# Editing a minibinder against a Bacillota abortive infection protein-like domain

The target was an abortive infection protein-like C-terminal domain-containing protein from Bacillota.

Target sequence: MKLFNRGGYVLDFSTNDFDVFTLESVGVPLCETYKLSKGKSLMAYINQASQDDIIKLLKDLLDYYEAHYEYQIENDDEYSKTYSRCKDIMDRILYNKNPLASTAVELKEKFSSAYLSAQIDLMLKMQSENPTEAIGKAKELIESCCKTILDDNTVEWDKNWDVGQLTGETVKLLKLMPKDIPDTAPASTELKAILGNLRAIATNLAALRNPYGSGHGKSATYKGLEERHAKLAVGSSITLVSFLWDTHERRGI

Starting minibinder: METFEEQLERYKERALAQYEASMRSSGGSSGLSSAERKRQAELALEIYELAFLLETFFLDPDERR

Co-folded model of the target and the binder:
């Protein structure tokens, strides 16, 4: 049975076209390999393949469906609902694959804030799809953490402080300055050096988003930020916030 | 006749059982925290749900009926 589209194309996978597609996606011609229908061969593959390969194939199939069933998605309620459900599931799969997901769960429990929980989830989702926004969320998470710690200790913060200044005051409050480490402490030199860099992490995350950087050489269309840069920023922010919050809790506040 | 959602739930129950059997067979579960095991189980279930939807609605639609 073939479908007609009055202004475009509707593509049905033949068995051969499906095998070409899966070969290009994950290196395995599924129907040839499993000797089943397209769908049943997919299910057989899922039971045997690596998780990374499974997720890649499912994403490629969903992207194909989106691209080639646009008319049905827009004009048929069943297709629209099914596509939206598949898209939501893929988004959750990509979130749960993130190696930072368990740390994020711990942070959400520690903060007990619906706002901060939503910000953490959005940040992790955006790493691959919108690196620039993910970096912005990473900076905002640090700001929110610092403001919360300062508020809990009845320390006023200036609305004009940047994330570097907020971090610096928070580190000072928590006694995490290099001078706060006894020279007799094990690895005191290395610990002092690490502590000295905490503010620099926050400052450099702000610089990644600064529209006034090198000035004349950059434009609003600057495209130098990649997923790996977002992962670094997001991972750094989660690690820094986890450390600051753990230190805050240990001080009994 | 079983509804679509009942078919999906039965399929997910089978998929979870297969996943848990795989974890016991590999001996890998002893190194994972309770939270990480839950996260991995949820990931497996989401993968199977998406694949079932794609099979039923996109790849083999005639067999759904």
């Amino acid at each position: 049975m073939k479908l007609f589209n009055r202004g475009g194309y509707v593509l049905d996978f033949s068995t051969n076209d499906f095998d070409v597609f899966t070969l290009e996606s994950v290196g395995v011609p599924l129907c040839e390999t499993y000797k089943l229908s397209k769908g049943k061969s997919l299910m057989a593959y899922i039971n045997q393949a690596s998780q990374d390969d499974i997720i890649k194939l499912l994403k490629d199939l969903l992207d194909y469906y989106e691209a080639h069933y646009e008319y049905q998605i827009e004009n048929d309620d069943e297709y629209s609902k099914t596509y939206s459900r598949c898209k939501d599931i893929m988004d959750r799969i990509l979130y749960n694959k993130n190696p930072l997901a368990s740390t994020a769960v711990e942070l959400k429990e520690k903060f007990s804030s619906a706002y901060l929980s939503a910000q953490i989830d959005l940040m992790l989702k955006m790493q691959s799809e919108n690196p620039t926004e993910a970096i912005g969320k990473a900076k905002e998470l640090i700001e929110s953490c610092c403001k919360t710690i300062l508020d809990d200790n009845t320390v006023e913060w200036d609305k004009n402080w940047d994330v570097g200044q907020l971090t610096g005051e928070t580190v000072k409050l928590l006694k995490l300055m290099p001078k706060d480490i006894p020279d007799t402490a094990p690895a005191s030199t290395e610990l002092k050096a690490i502590l000295g860099n905490l503010r620099a992490i926050a400052t450099n995350l702000a610089a990644l988003r600064n529209p006034y950087g090198s000035g004349h050489g950059k434009s609003a269309t600057y495209k130098g930020l990649e997923e790996r840069h977002a992962k670094l920023a997001v991972g750094s922010s989660i690690t820094l916030v986890s450390f600051l919050w753990d230190t805050h809790e240990r001080r009994g506040i | 006749m079983e509804t679509f959602e009942e078919q999906l739930e039965r399929y997910k129950e089978r998929a979870l059982a297969q996943y848990e059997a795989s974890m016991r067979s590999s001996g890998g579960s002893s190194g994972l925290s309770s939270a990480e095991r839950k996260r991995q189980a949820e990931l497996a279930l989401e993968i199977y749900e998406l694949a079932f939807l794609l099979e039923t609605f996109f790849l083999d639609p005639d067999e759904r009926r």

All structures and outcomes below were computed, and none was tested by experiment.

## 1. Y11V and E55V

The first candidate carried Y11V and E55V, and the modelled interface was essentially unchanged. In the binder's first helix, V11 lost the contact that tyrosine had made with target M43. In its second helix, V55 still touched target G39 but, lacking a charge, gave up the salt bridge to K40. Neither lost interaction appeared essential. The starting design remained the parent sequence, the basis for further edits.

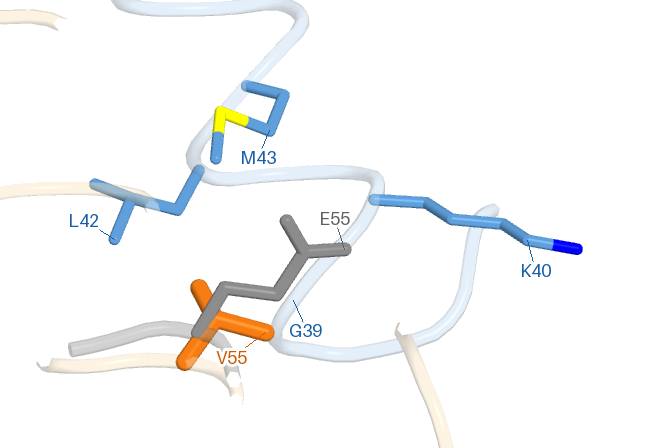
E55V beside target G39, K40, L42 and M43, with the old side chain gray, the new one orange and target residues blue. The close-ups each come from a single predicted structure, whose polar contacts are dashed; the description keeps to bonds found in a majority of the models.

## 2. I47Q and E55D

With I47Q and E55D, the modelled interface deteriorated sharply, and the binder could not be placed reliably. Binder I47, in the second helix, had rested against target I55 and I93, a nonpolar surface probably ill suited to glutamine's amide. The shorter D55 might also have fallen short of target K40, although the first candidate had tolerated losing that salt bridge.

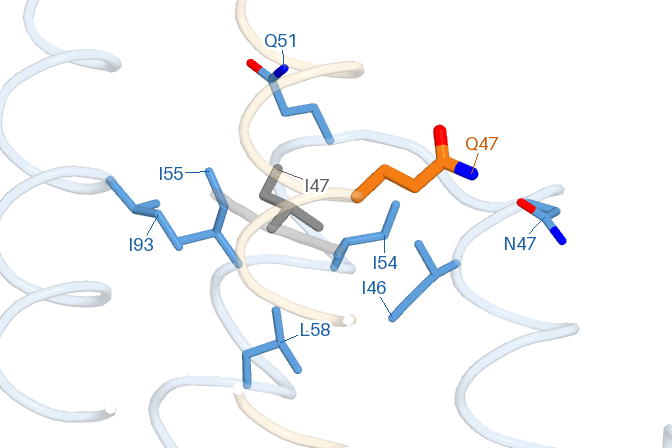
I47Q, laid onto the parent's pose, near target I54, I55 and I93.

## 3. Y11F and L59I

Y11F and L59I left the modelled interface much as it was. Binder F11 met target M43 without needing tyrosine's hydroxyl. At the end of the second helix, binder I59 stayed against target F18 and K38, but lost leucine's contacts with G39 and L42 and its backbone hydrogen bond to K38. A differently branched hydrophobe seemed acceptable, but the parent sequence was retained.

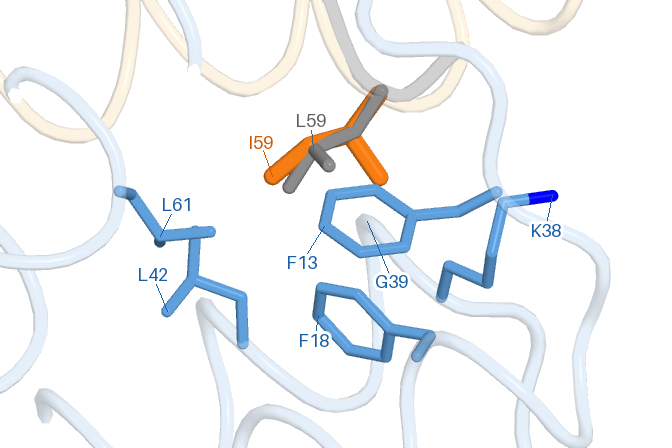
L59I among target F18, K38, G39 and L42.

## 4. Q18H and L59Q

When Q18H was paired with L59Q, the modelled interface deteriorated. Binder Q18, in the first helix, had only grazed target N47, and histidine found no stable partner. Binder Q59 kept none of leucine's contacts, and neighbouring D60 lost its hydrogen bond to target S37. Since isoleucine had been tolerated, the site near target F18 probably needed a nonpolar side chain, though Q18H could have contributed.

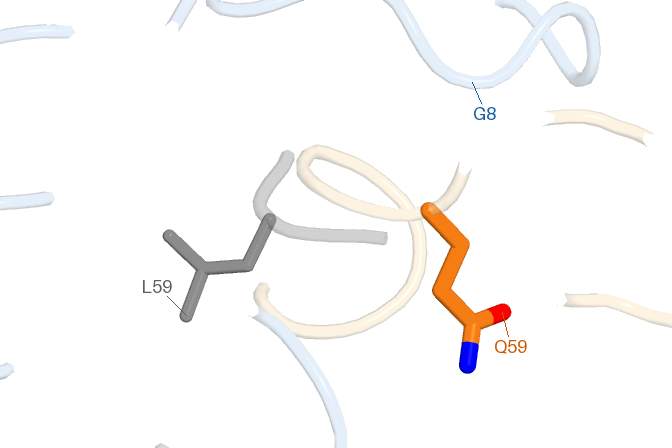
L59Q near target G8, with the old binder laid onto the new pose.

## 5. A51S and E63Q

A51S with E63Q made no appreciable difference to the modelled interface. Midway along the binder's second helix, S51 kept alanine's contact with target M43 and also reached I46, suggesting room for a small hydroxyl. In the binder's tail, E63 had merely brushed target S37 and K40, so glutamine had little to lose. Neither edit was kept.

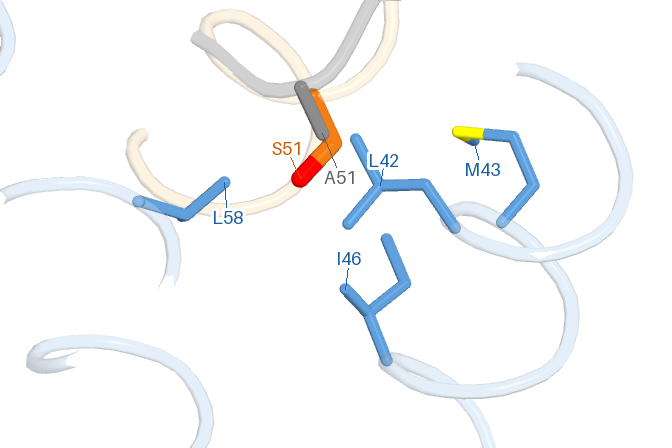
A51S beside target L42, M43, I46 and L58.

## 6. L50W and L53M

The next candidate combined L50W and L53M, and the modelled interface deteriorated severely, leaving no dependable binding arrangement. In the second helix, binder L50 had sat among target L58, C86, M90 and I93, while binder L53 lay against target R85 and C86. Tryptophan was plausibly too bulky for the pocket, but its effect could not be separated from that of the more flexible methionine.

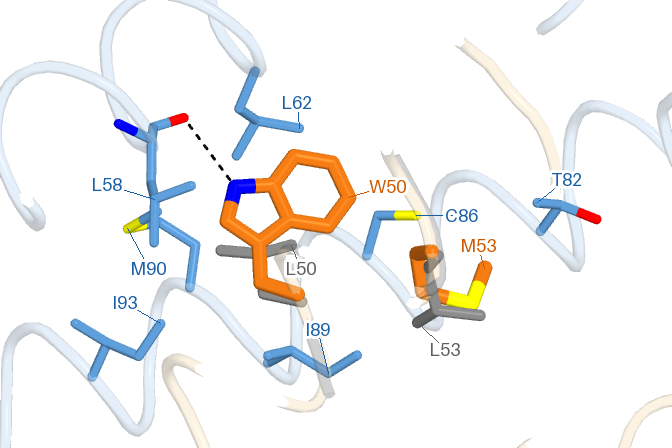
L50W and L53M with target L58, C86, M90 and I93.

## 7. E36Y and E63F

After E36Y and E63F, the modelled interface held level. Both binder glutamates had been peripheral, with E36 just reaching target S102 and E63 skimming target S37 and K40. Neither aromatic replacement formed a lasting contact, and binder E5 lost its salt bridge to target R85. Larger side chains apparently offered nothing without a surface to cover, and the parent sequence stood.

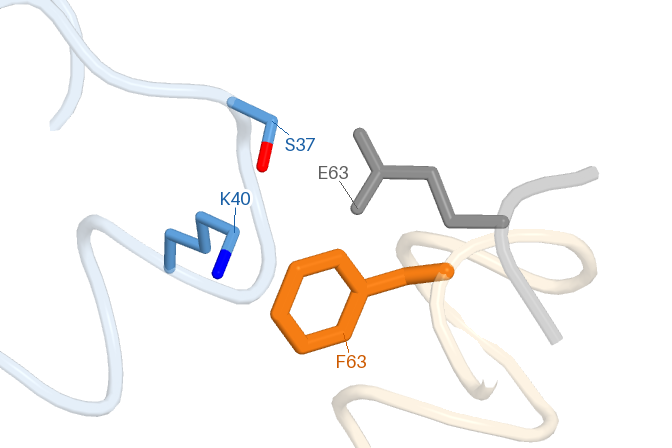
E63F near target S37 and K40.

## 8. L53I and E55Y

L53I and E55Y together improved the modelled interface. Binder I53 preserved leucine's contacts with target R85 and C86. Binder Y55 exchanged the salt bridge for packing across target G39, K40 and M43. A flat ring can cover the space over a glycine and lie along lysine and methionine chains, which made tyrosine the likelier contributor, although it was not tested alone. Both edits entered the parent sequence.

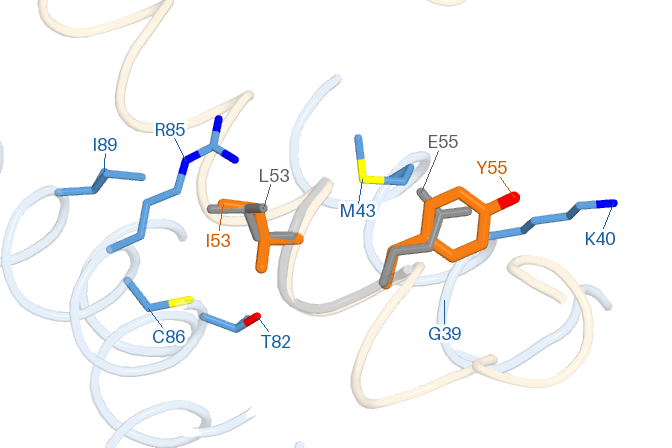
L53I and E55Y with target G39, K40, M43, R85 and C86.

## 9. Y48S and L50A

With Y48S and L50A, the modelled interface deteriorated greatly. Binder Y48 had covered target M43 and I46, whereas serine held no consistent contact. Binder A50 retained target I89 but no longer reached L58, C86 or M90. Both edits removed hydrophobic bulk from the second helix, probably leaving gaps. Alongside the tryptophan candidate, this suggested that position 50 needed an intermediate size. The edits were discarded.

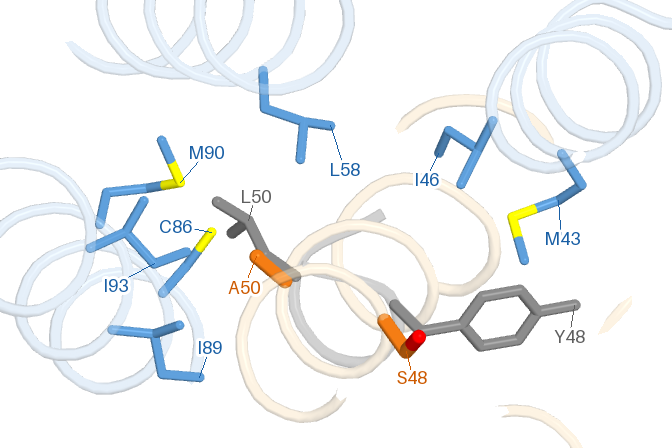
Y48S and L50A facing target M43, I46, L58, C86, I89 and M90.

## 10. Q18R and L54M

The modelled interface improved when Q18R and L54M were introduced. Binder Q18 had been only marginally in contact, but the longer arginine lay against target N47 and hydrogen-bonded to the backbone of A49, in a target loop. In the second helix, binder M54 kept leucine's contact with target L61 and added L62. Greater reach may have helped at either position, and both edits joined the parent sequence.

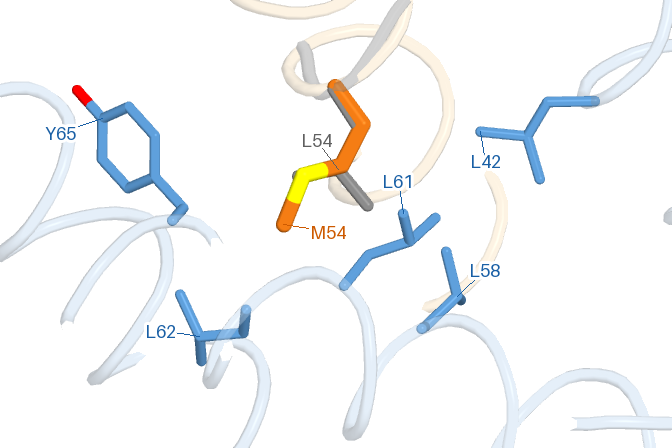
L54M among target L58, L61, L62 and Y65.

## 11. R39Q and F58I

R39Q and F58I caused the modelled interface to deteriorate markedly. Early in the second helix, binder Q39 preserved arginine's hydrogen bond to the backbone of target N96 and added one to S102. At the far end, binder F58 had met target Y65 and Y69, whereas isoleucine lost Y69 and shifted toward target L11 and T82. Losing aromatic packing was one possible cause. Binder Y11 also lost the hold it had in this parent on target I46 and N47.

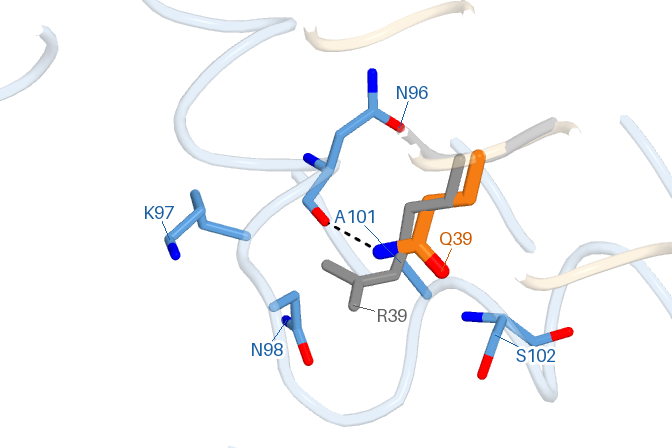
R39Q beside target N96, A101 and S102.

## 12. L43D and Y55Q

Under L43D and Y55Q, the modelled interface deteriorated steeply. In the second helix, binder L43 had leaned on target I93 and N96. Aspartate hydrogen-bonded to N96 but abandoned I93, probably a poor exchange beside a nonpolar surface. Binder Q55 still touched target G39 and M43 but lost K40, and binder Y11 again left target I46 and N47. Either edit could have been responsible.

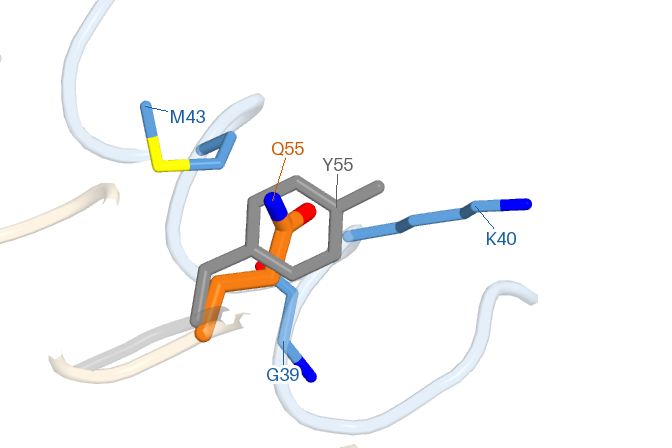
Y55Q against target G39, K40 and M43.

## 13. S33T and E36Q

This candidate carried S33T and E36Q, and the modelled interface deteriorated substantially. Binder position 33, in the loop between the helices, had no persistent target contact before or after, and position 36 lost only a glancing one with target S102. These local contacts did not explain the outcome. Distant binder Y11 once more lost target I46 and N47, hinting that the parent's predicted arrangement was sensitive even to mild edits.

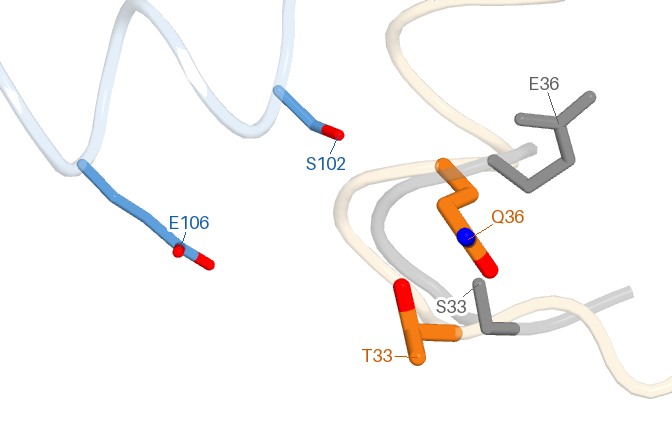
S33T and E36Q near target S102 and E106.

## 14. R18I and F58M

Following R18I and F58M, the modelled interface deteriorated heavily. Isoleucine cannot donate a side-chain hydrogen bond, and binder I18 lost both target A49 and N47. Binder M58 kept target Y65 but, like isoleucine before it, missed Y69. Binder Y11 moved from target I46 and N47 to M43. The result was consistent with a need for a long donor at 18, a ring at 58, or both.

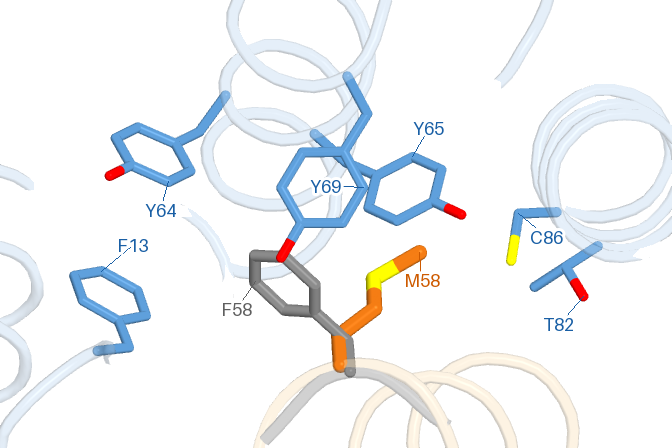
F58M near target F13, Y65 and Y69.

## 15. E46Y and F57L

Combining E46Y with F57L made the modelled interface deteriorate considerably. In the second helix, binder Y46 remained against target R92 and I93 but forfeited glutamate's salt bridge to R92 and its contact with I89. Binder F57 had nestled against target E78, Y79 and T82, whereas leucine only skimmed target Y9, V10 and T82. Lost charge pairing and lost ring packing were both plausible causes, and binder Y11's contacts with target I46 and N47 also disappeared.

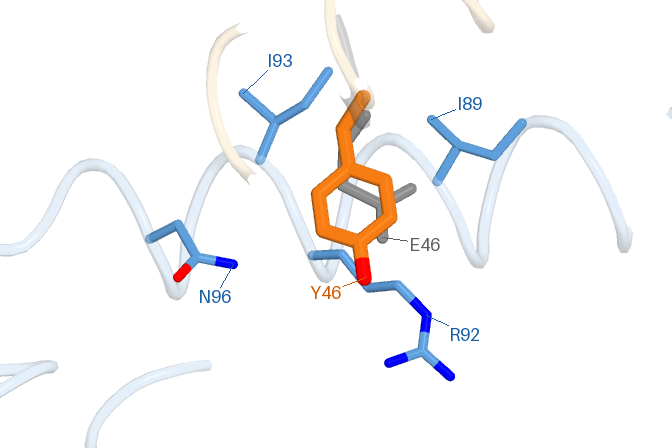
E46Y beside target I89, R92 and I93.

## 16. I47R and A51H

With I47R and A51H, the modelled interface deteriorated drastically, and no credible placement emerged. Binder I47 had contacted target I54, I55 and I93, while binder A51 fitted against target L42, M43 and I46. Arginine probably suited its hydrophobic site no better than glutamine had, and histidine may have overfilled a space that accepted serine.

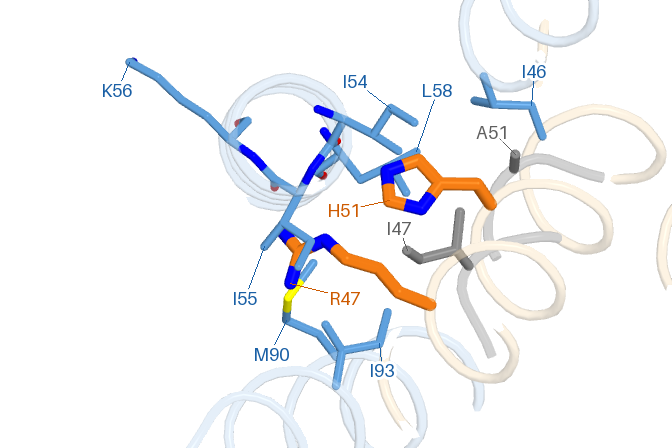
I47R and A51H, laid onto the parent's pose, near target I46, I54, I55 and I93.

## 17. A35G and F57V

A35G and F57V were introduced, and the modelled interface deteriorated sharply. At the start of the second helix, binder G35 lost alanine's contact with target S102, and glycine may also have loosened the helix. Binder V57 touched target F4 in place of E78, Y79 and T82, suggesting that it was too small to replace the ring. Binder Y11 again disengaged from target I46 and N47.

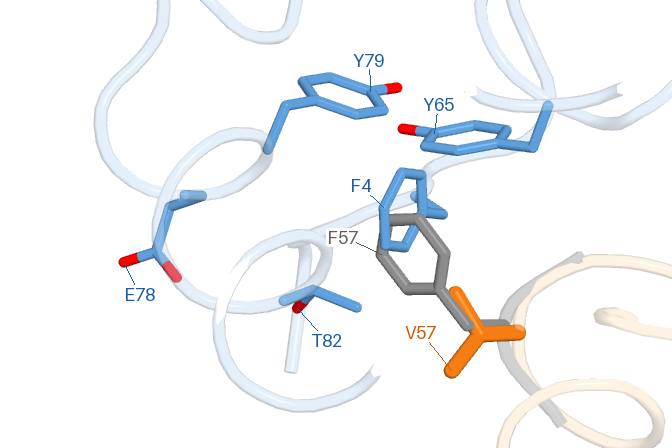
F57V with target F4, E78, Y79 and T82.

## 18. E42Q and F57Y

For E42Q with F57Y, the modelled interface deteriorated by a wide margin. Binder position 42, in the second helix, only grazed target N96 with either side chain. Binder Y57 left target E78, Y79 and T82 for Y9, while binder Y11 shifted from target I46 and N47 to M43. Like leucine and valine, tyrosine failed to reproduce phenylalanine's contacts, so the site probably selected for shape as well as aromaticity.

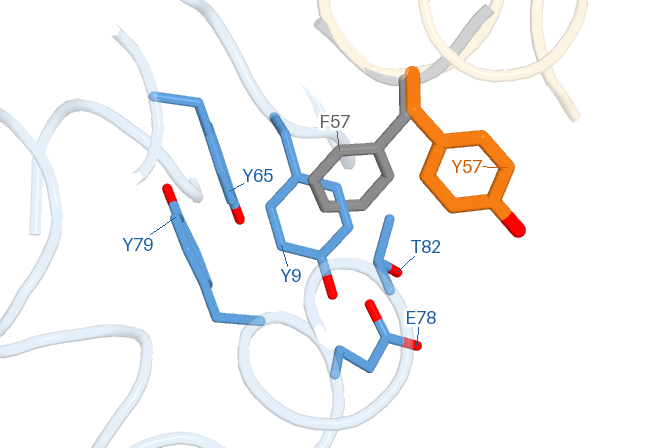
F57Y with target Y9, E78, Y79 and T82.

## What the predictions favored

The best design was candidate 10, carrying Q18R, L53I, L54M and E55Y. Its modelled interface was confidently predicted and greatly improved over the start.

Final sequence: METFEEQLERYKERALARYEASMRSSGGSSGLSSAERKRQAELALEIYELAFIMYTFFLDPDERR

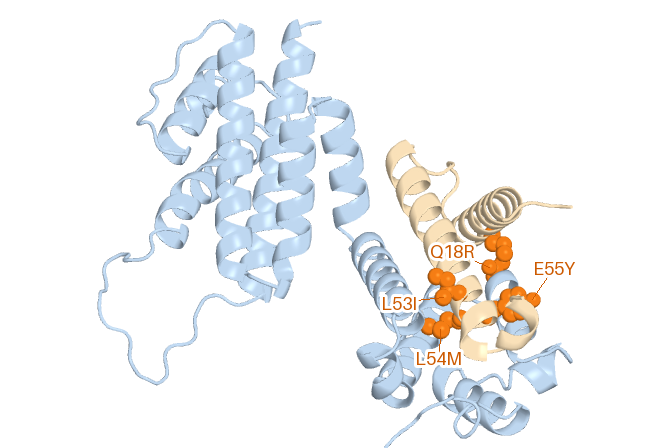
The final complex, with the target pale blue, the binder pale orange and side chains differing from the start as orange spheres.

The predictions favored a hydrophobic face on the binder's second helix. Medium aliphatic side chains at binder 43, 47, 50, 53 and 54 covered target I55, L58, L61, L62, C86, M90 and I93. Binder 51 suited a small residue, and 59 a nonpolar one near target F18. Rings were preferred around this core: binder Y48 on target M43, Y55 over G39 and K40, F57 against Y79 and T82, and F58 against Y65 and Y69.

At the rim, binder E46 and E49 paired with target R92 and R85, binder R18 and R39 reached the target backbone at A49 and N96, and binder Y11 met target I46 and N47.

The predictions argued against polar or charged residues at binder 43, 47 and 59, much larger or smaller ones at 50, bulk at 51, and replacing either phenylalanine at 57 or 58. Because edits came in pairs, and even peripheral ones could upset the final design, each preference remained an inference.